Biochemist: The target is RsfS, a ribosomal silencing factor from Chlorobiaceae.

Target sequence: MPAKKKETAAAPKKAPAEKAAPKKAAPVKVAAKRAPAKKAAVREVDVAELLARRAAELTLEKKCEEVRILDVRALTTMTDFFVIVTADSDRKARAAADHVLEALREDGERPLNIEGMETMRWILLDYVDVVVHIFMPEDRRFYDLESLWSDAAVTTVS

Starting 65-residue minibinder: MMEEFLEEYEEIMEEDGNGNGRRRRRLRRFWRRLRRSMSYEELVENLPDDILELYYRALGIPRRR

This is the structural model for those sequences.
């Protein structure tokens, strides 16, 4: 596979599916995997997956709709999960983003980056292994990240 | 520090003959270390354009000027 560029693995688009533009190839050392004491249970449940579910639940508490978790671990190496939700007003979008930020901060999680808070049409909260996307309905349909990541396993949270 | 990350990236991408598993695990760890070691502004300023485009599209972050 021409590792090269060409996220030819995805539908034929210029989509942000990870291409081999970084080109398709050790550390000799095994990833240390933050091996906590209860290793068997933690190894079966991904911490990033728990974070994604927590973020999704927090947006539901603020009445966001169509709350979905996309598992992209097999599709890209840059992040593990997207949480994609709809907020149908700028006040709801802001309330959901603030709620996620506040609750996760109490859990000890701080975002690497926050975008879109000034317009509220597409808010991005980047927690490294989980990226939360809060969209107004029209913007969610227009950008259609779910089609770009159509091979991802999707969980709808309700 | 970016130069060291880019050299590591190239080493990972030059790994041949190992299916997707080992390279993917190295890349995953590499991206986490890189993202945690630099501010977003530093990442935007220093990543090669083709890698930055993938980063933006995967994460939905508009490119900065």
């Amino acid at each position: 596979m021409p590792a090269k560029k060409k996220e030819t693995a995805a539908a034929p688009k210029k989509a942000p599916a990870e291409k081999a533009a970084p080109k398709k190839a050790a550390p000799v050392k095994v990833a240390a995997k933050r091996a906590p004491a209860k290793k068997a249970a933690v190894r079966e449940v991904d911490v990033a997956e728990l974070l994604a579910r927590r973020a999704a639940e927090l947006t539901l508490e603020k009445k966001c709709e169509e709350v979905r978790i996309l598992d992209v671990r097999a599709l890209t190496t840059m992040t593990d999960f997207f949480v994609i939700v709809t907020a149908d007003s700028d006040r709801k979008a802001r309330a959901a983003a603030d709620h996620v930020l506040e609750a996760l901060r109490e859990d000890g999680e701080r975002p690497l980056n926050i975008e879109g808070m000034e317009t509220m049409r597409w808010i991005l909260l980047d927690y490294v292994d989980v990226v939360v996307h809060i969209f107004m309905p029209e913007d969610r349909r227009f950008y259609d990240l779910e089609s770009l990541w159509s091979d991802a396993a999707v969980t709808t949270v309700s | 520090m970016m130069e060291e990350f880019l050299e590591e990236y190239e080493e990972i991408m030059e790994e041949d003959g190992n299916g997707n598993g080992r390279r993917r695990r190295r890349l995953r760890r590499f991206w986490r270390r890189l993202r945690r070691s630099m501010s977003y502004e530093e990442l935007v300023e220093n990543l090669p354009d083709d890698i930055l485009e993938l980063y933006y599209r995967a994460l939905g972050i508009p490119r900065r000027r």

Where is the site?

Structural biologist: It spans the target's Arg73 to Asp80 loop, the strands bearing Leu112 and Asp126, and the loop around Asp129. The starting binder has no reliable pose. Every structure and binding outcome here is a prediction, with no measurement behind it.

Biochemist: Should I prioritize E15K/L27Y/R29H/I61L?

Structural biologist: No, predicted binding falls. These mutations, in the binder's loops and helix 2, leave it without a dependable pose, so contacts offer no explanation. The starting sequence remains the working design.

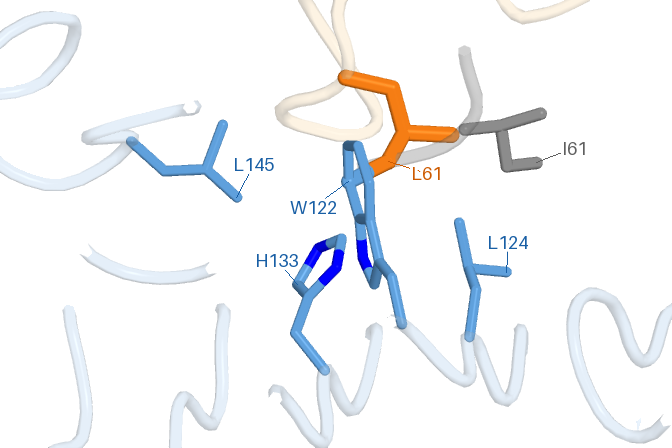
I61L near target Trp122, Leu124, His133 and Leu145, with the old binder laid onto the new pose, the old side chain gray, the new orange and target residues blue. Only one of the repeated predictions is pictured each time, with dashes for its possible hydrogen bonds; the description keeps to bonds found in a majority of the models.

Biochemist: True or false: R24F/L54Q binds less tightly than the working design.

Structural biologist: False, it is predicted to bind more tightly. A clear pose emerges, with binder Phe24, in helix 2, lying along the target loop from Arg73 to Thr77. Gln54, in helix 4, only grazes target Met78. A hydrophobic ring plausibly suits that loop's small nonpolar surfaces, though neither mutation is tested alone. Both carry forward.

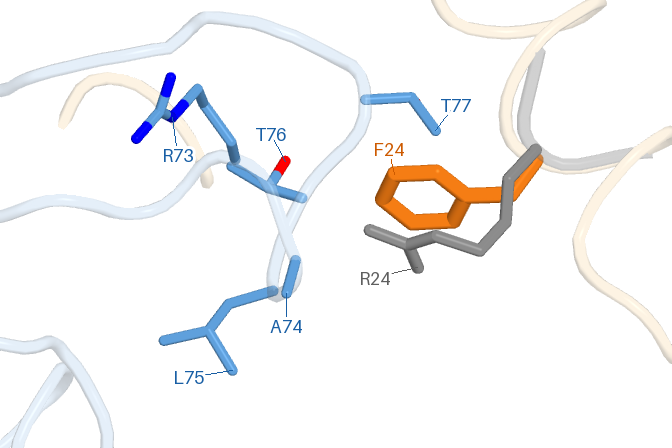
R24F beside target Arg73 through Thr77.

Biochemist: What's the binding verdict on F24Y/R28L/R36P?

Structural biologist: Very unfavorable: predicted binding is much weaker, and the pose becomes uncertain. In the working design, Arg28 forms a salt bridge with target Asp80, while Arg36 pairs with target Asp129 and rests on Val128. Both charges go, proline may distort helix 2, and the ring at 24 gains a hydroxyl. Any could contribute, and none is kept.

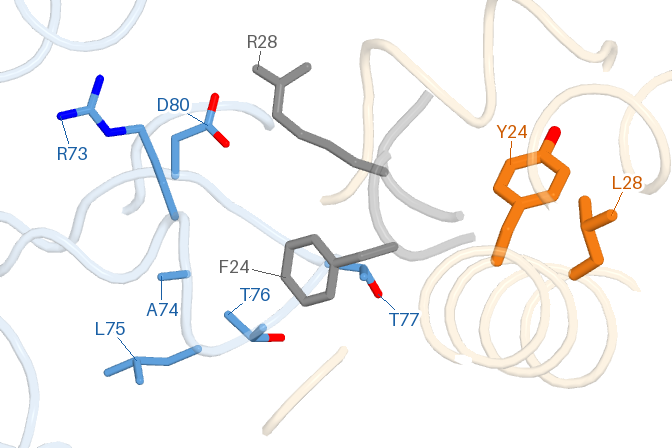
F24Y and R28L laid onto the earlier pose, with target Arg73 through Thr77 and Asp80.

Biochemist: What happens to binding with F24Q/Y40S/L43M?

Structural biologist: It likely goes down, with no trustworthy pose. Glutamine replaces the ring against the target loop. In helix 3, Tyr40 and Leu43 normally cover target Leu112, and Tyr40 also touches Asn113 and hydrogen-bonds to Glu115. Losing both aromatic rings probably costs packing, and the candidate is dropped.

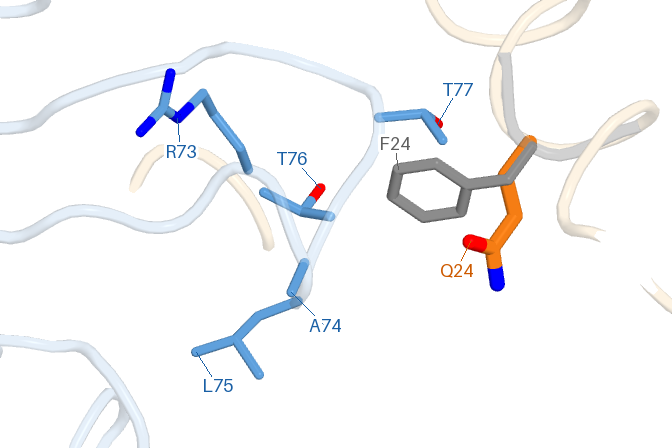
F24Q with target Arg73 through Thr77.

Biochemist: Does R32N/Y40Q retain, exceed or fall short of the working design's binding?

Structural biologist: It falls far short in the prediction, with no settled pose. Binder Arg32 bridges target Asp80 and Asp129 and hydrogen-bonds to the backbone from Thr77 to Thr79. Asparagine lacks that reach and charge, while Gln40 offers no ring to target Leu112. Either loss could matter, and neither mutation stays.

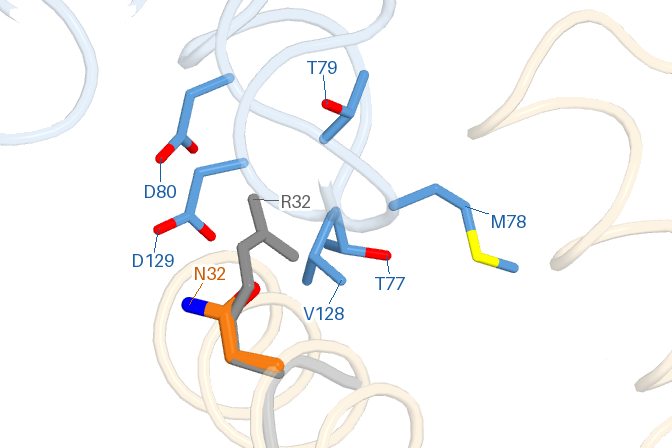
R32N laid onto the earlier pose, with target Thr77 through Asp80, Val128 and Asp129.

Biochemist: Does W31I/R32I improve on the working design?

Structural biologist: No, computed binding declines and the pose is again unclear. Binder Trp31 lies against target Thr77 and Met78. Isoleucine offers less surface there and cannot make Arg32's salt bridges, which may explain the decline. We keep the working design.

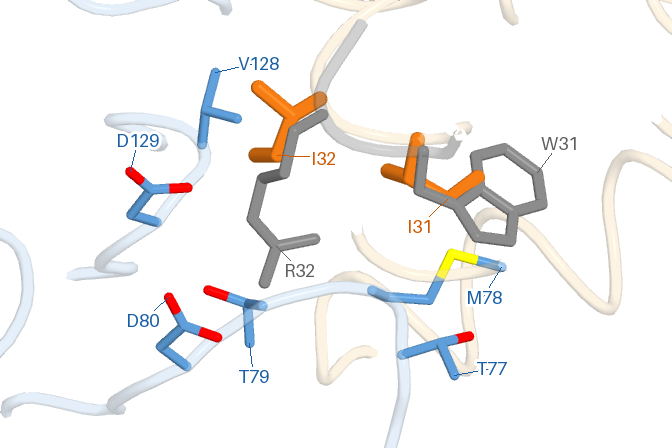
R32I and W31I laid onto the earlier pose, with target Thr77 through Asp80, Val128 and Asp129.

Biochemist: Is E15D/Q54M worth prioritizing?

Structural biologist: Not particularly; predicted binding is about unchanged. Binder loop position 15 has no stable target contact either way, and Met54 brushes target Met78 just as glutamine does. Binder Tyr55 loses its hydrogen bond to target Asp126 at no evident net cost. The mutations are not adopted.

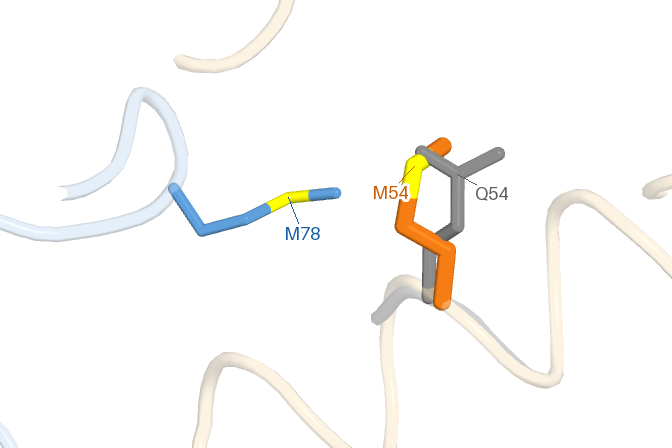
Q54M near target Met78, with the old binder laid onto the new pose.

Biochemist: True or false: D16E/I51L weakens binding.

Structural biologist: False, modelled binding strengthens, and this becomes the working design. Neither loop position 16 nor position 51 in helix 4 holds a target contact before or after, and binder Phe24 loses touch with target Arg73. The contacts don't explain the gain.

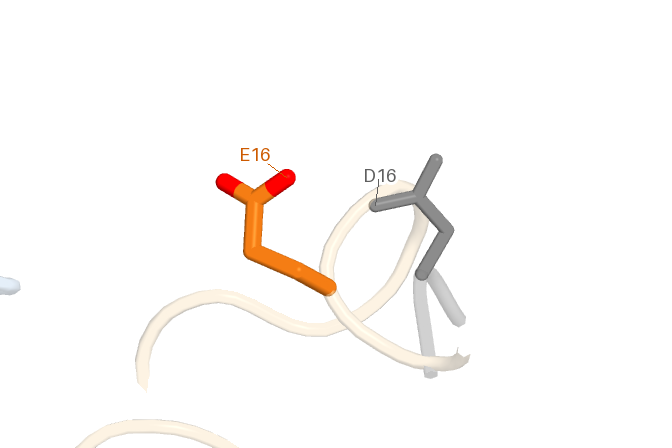
D16E, with the old binder laid onto the new pose and no target residue close enough to draw.

Biochemist: What's the verdict on E10R/R28K/F30W/R57D?

Structural biologist: Favorable: stronger predicted binding, so all four carry forward. Lys28 keeps arginine's contacts with target Thr77 and Asp80 and adds hydrogen bonds to the backbone of Thr76 and Thr79. The pose shifts, with binder Arg35 settling on target Met78 and Arg32 losing its backbone bonds. Lysine's compact charged tip may fit this loop better, but the other mutations could help despite lacking steady contacts.

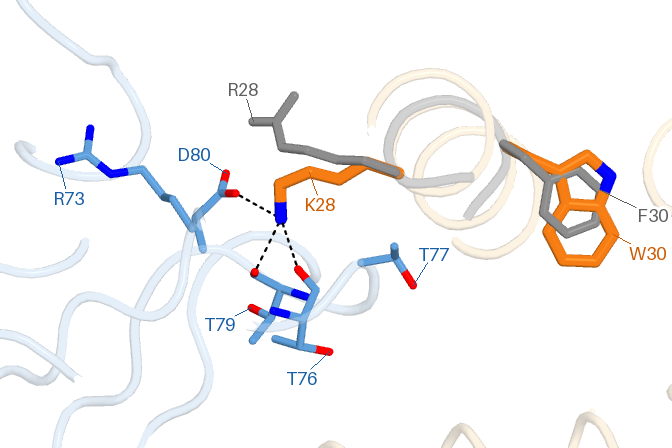
R28K and F30W, with target Arg73, Thr76, Thr77, Thr79 and Asp80.

Biochemist: What happens with F24R/K28R?

Structural biologist: Binding likely drops sharply. Arg24 hydrogen-bonds to the target backbone at Arg73 and Ala74 but loses phenylalanine's packing on Leu75 and Thr76. Arg28 keeps only the salt bridge to target Asp80. As the pose moves, binder Arg32 regains some backbone bonds and Arg35 leaves target Met78. The new polar contacts apparently don't repay the losses, so Phe24 and Lys28 stay.

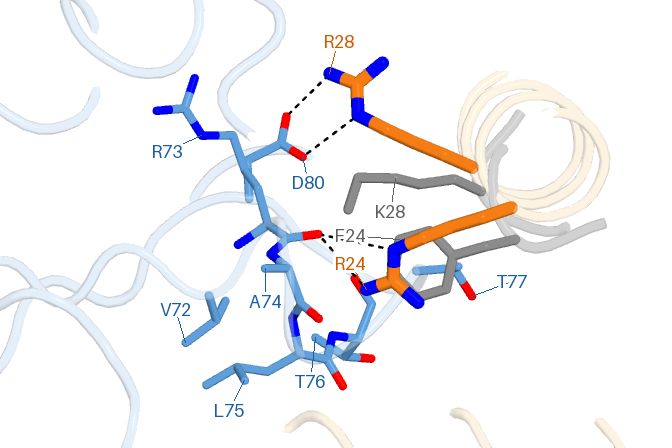
F24R and K28R, with target Val72 through Thr77 and Asp80.

Biochemist: Does N18Q/P62I match, exceed or fall short of the working design?

Structural biologist: It exceeds it in predicted binding and takes its place. Both positions lie in binder loops. Pro62 skims target Tyr143, whereas Ile62 has no lasting contact, nor does either residue at 18. The pose shifts, but no new contact accounts for the improvement.

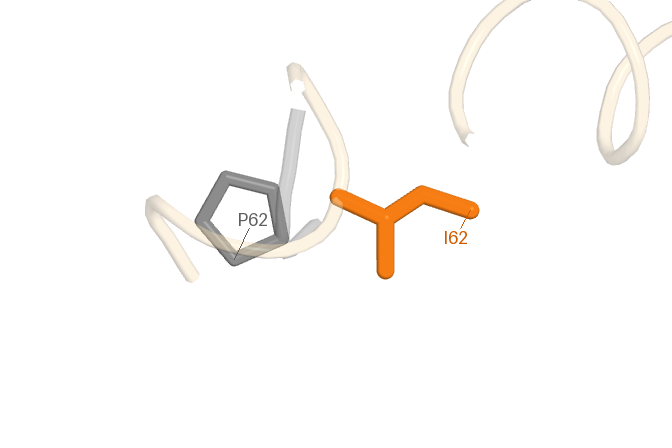
P62I, with the old binder laid onto the new pose and no target residue within drawing range.

Biochemist: Has binding improved with Q18N/K28R?

Structural biologist: No, it is predicted to decline. Arg28 retains target Thr77 and Asp80 but loses Arg73 and the backbone bonds to Thr76 and Thr79. In the altered pose, binder Trp31 leaves target Thr77, while Arg32 moves toward Thr77 and Thr79. This again suggests that lysine supplies more than charge, although position 18, away from the interface, also changes. Both mutations are discarded.

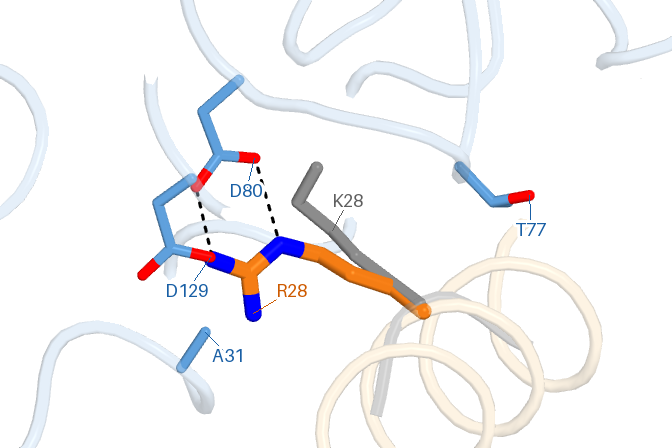
K28R near target Ala31, Thr77, Asp80 and Asp129, with the old binder laid onto the new pose.

Biochemist: Should I prioritize Y40F/A58G?

Structural biologist: No, expected binding falls, so it is set aside. Phe40 still covers target Leu112 and Asn113 but lacks the hydroxyl that now bonds to Asn113. Gly58 loses alanine's packing on target Met78 and may loosen helix 4. The binder shifts, its Tyr55 resting on target Asp126 while Trp31 leaves Thr77 and Ile61 leaves Glu115.

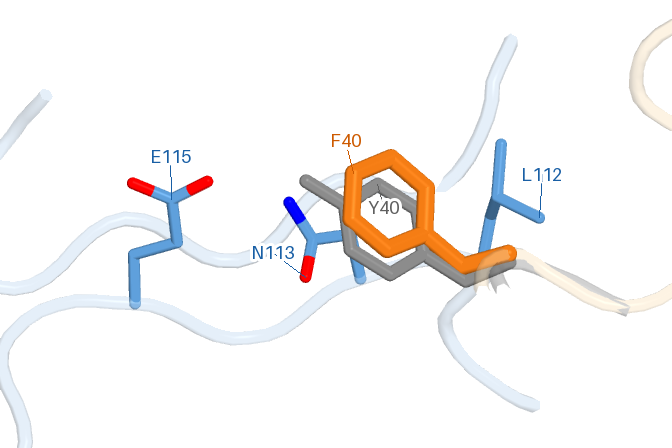
Y40F near target Leu112, Asn113 and Glu115, with the old binder laid onto the new pose.

Biochemist: True or false: G21A/A58E binds less tightly.

Structural biologist: False, predicted binding is roughly equal. Position 21, in helix 2, stays out of steady contact. Glu58 preserves the packing on target Met78 and adds a hydrogen bond to Thr76, and a pose shift brings binder Gln54 against Met78. Extra contacts evidently needn't bring a net gain. The working design stands.

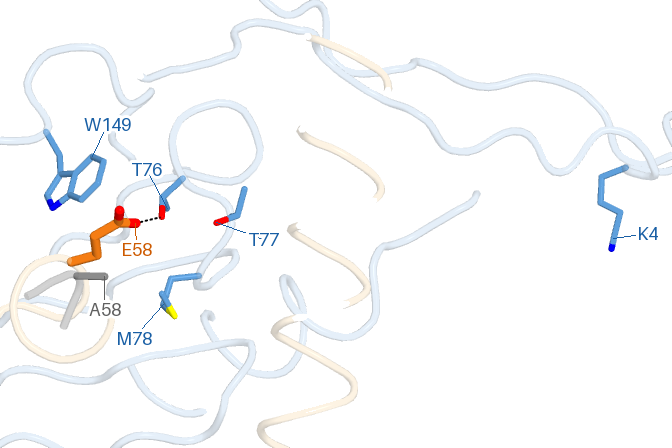
A58E with target Lys4, Thr76 through Met78 and Trp149.

Biochemist: And the verdict on M38L/L59F?

Structural biologist: Unfavorable: weaker predicted binding. Loop position 38 only brushes target Leu112 either way. In helix 4, Leu59 sits against target Met78, Asp126 and Val131; phenylalanine exchanges Asp126 for Thr79 and Phe82. The pose shifts and binder Tyr55 comes off target Met78, so the ring may be too bulky. Neither mutation is kept.

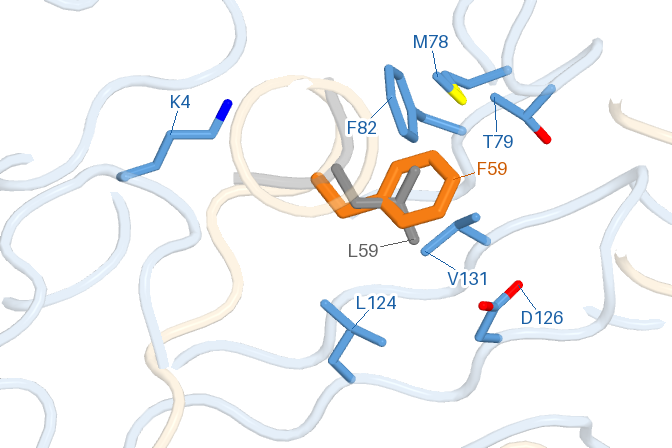
L59F near target Met78, Thr79, Phe82, Asp126 and Val131, with the old binder laid onto the new pose.

Biochemist: What does K28Y/D57Y/L59Y do to binding?

Structural biologist: It likely falls steeply, and no reliable pose remains. Tyr28 cannot form lysine's salt bridge to target Asp80, and Tyr59 may crowd the patch around target Met78 and Val131. Position 57 has no steady contact to lose. The candidate is dropped.

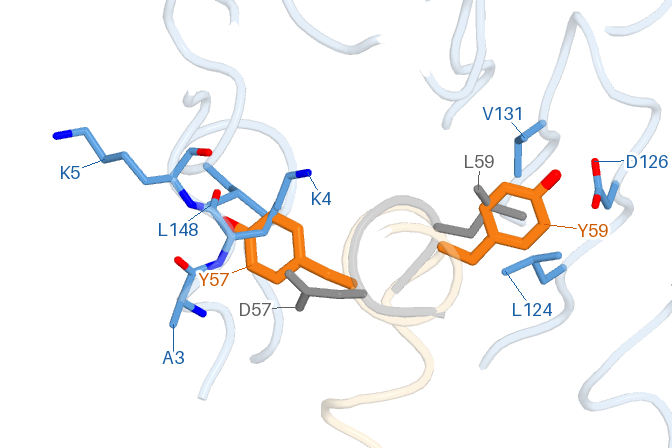
L59Y and D57Y laid onto the earlier pose, with target Lys4, Leu124, Asp126, Val131 and Leu148.

Biochemist: Does R35Y/I61H retain, exceed or fall short of the working design's binding?

Structural biologist: It is predicted to fall far short and is not kept. Binder Arg35 pairs with target Asp126, bonds to the backbone of Met78 and Val128, and lies against both and Leu112. Tyrosine keeps only the Met78 packing. Ile61 rests on target Glu115 and Leu124, whereas histidine merely grazes Glu115. The pose also shifts, costing binder Lys28 its backbone bonds, so the damage seems to spread.

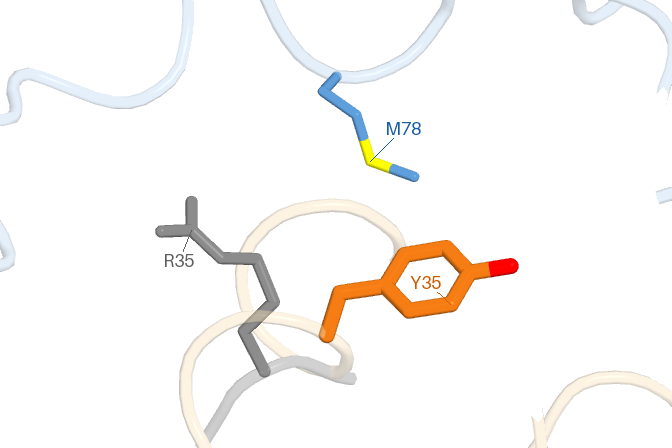
R35Y near target Met78, with the old binder laid onto the new pose.

Biochemist: Does R35K/L59V/I61L improve binding?

Structural biologist: Yes, computed binding improves, and all three carry forward. Lys35 retains the backbone bond to target Met78 and the packing on Leu112 and Val128, but loses arginine's other contacts, including the Asp126 salt bridge. Val59 only skims the target, Leu61 keeps isoleucine's contacts, and binder Tyr55 leaves target Met78. Smaller side chains may ease crowding, but the contacts alone don't explain the gain.

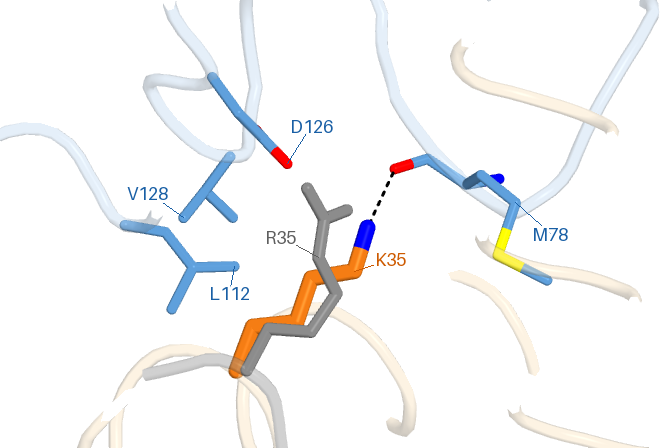
R35K with target Met78, Leu112, Asp126 and Val128.

Biochemist: Should I prioritize K28F/R36H?

Structural biologist: No, predicted binding falls sharply and the pose becomes uncertain. Phe28 can make neither lysine's backbone bonds nor its bridge to target Asp80. His36, shorter than arginine and mostly neutral, is a poor partner for target Asp129. Losing those charge pairs is the likely cause, and the working design stays.

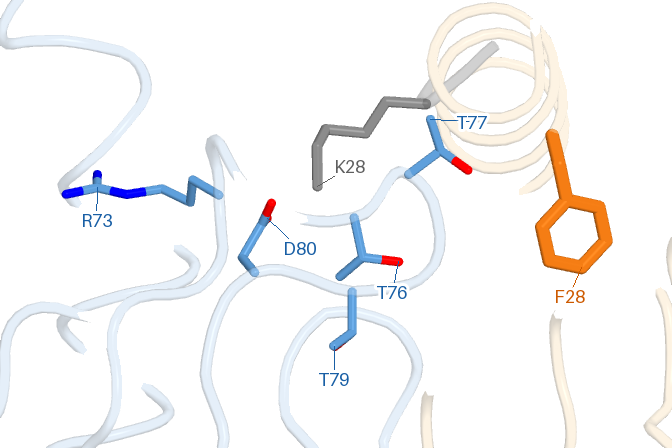
K28F laid onto the earlier pose, with target Arg73, Thr76, Thr77, Thr79 and Asp80.

Biochemist: Which design is best overall?

Structural biologist: The one that gains R35K/L59V/I61L, with a confidently modelled interface and far better predicted binding than the start.

Final sequence: MMEEFLEEYREIMEEEGQGNGRRFRRLKRWWRRLKRSMSYEELVENLPDDLLEQYYDAVGLIRRR

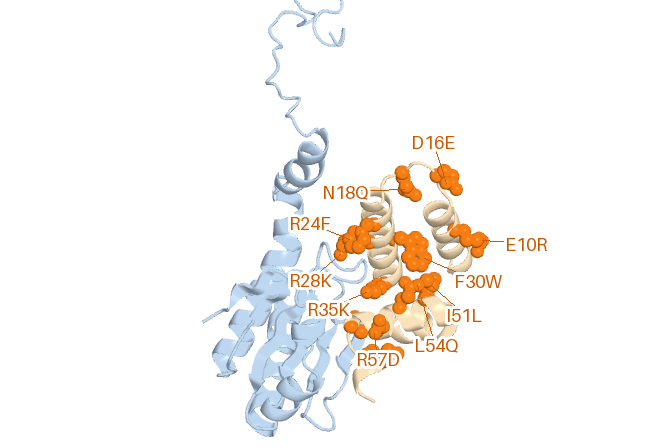
The final complex, with the target pale blue, the binder pale orange and side chains that differ from the start as orange spheres.

Biochemist: What does this target want from a binder?

Structural biologist: The predictions favor a helix combining hydrophobic packing with positive charge. Binder Phe24, Leu27 and Trp31 cover the target loop from Ala74 to Met78. Lys28, Arg32 and Arg36 meet target Asp80 and Asp129, while Lys28 and Lys35 bond to that loop's backbone.

Around this core, binder Tyr40 and Leu43 cover target Leu112, Tyr55 bonds to Asp126, and Ala58 meets Met78. Binder Leu61 rests on target Glu115 and Leu124, with Arg63 and Arg64 against Trp122.

Mutations always come in groups here, so individual preferences are inferences. Still, the predictions argue against more polar replacements for Phe24, losing the positive charge at 28, 32, 35 or 36, replacing Tyr40, and putting an aromatic ring at 59.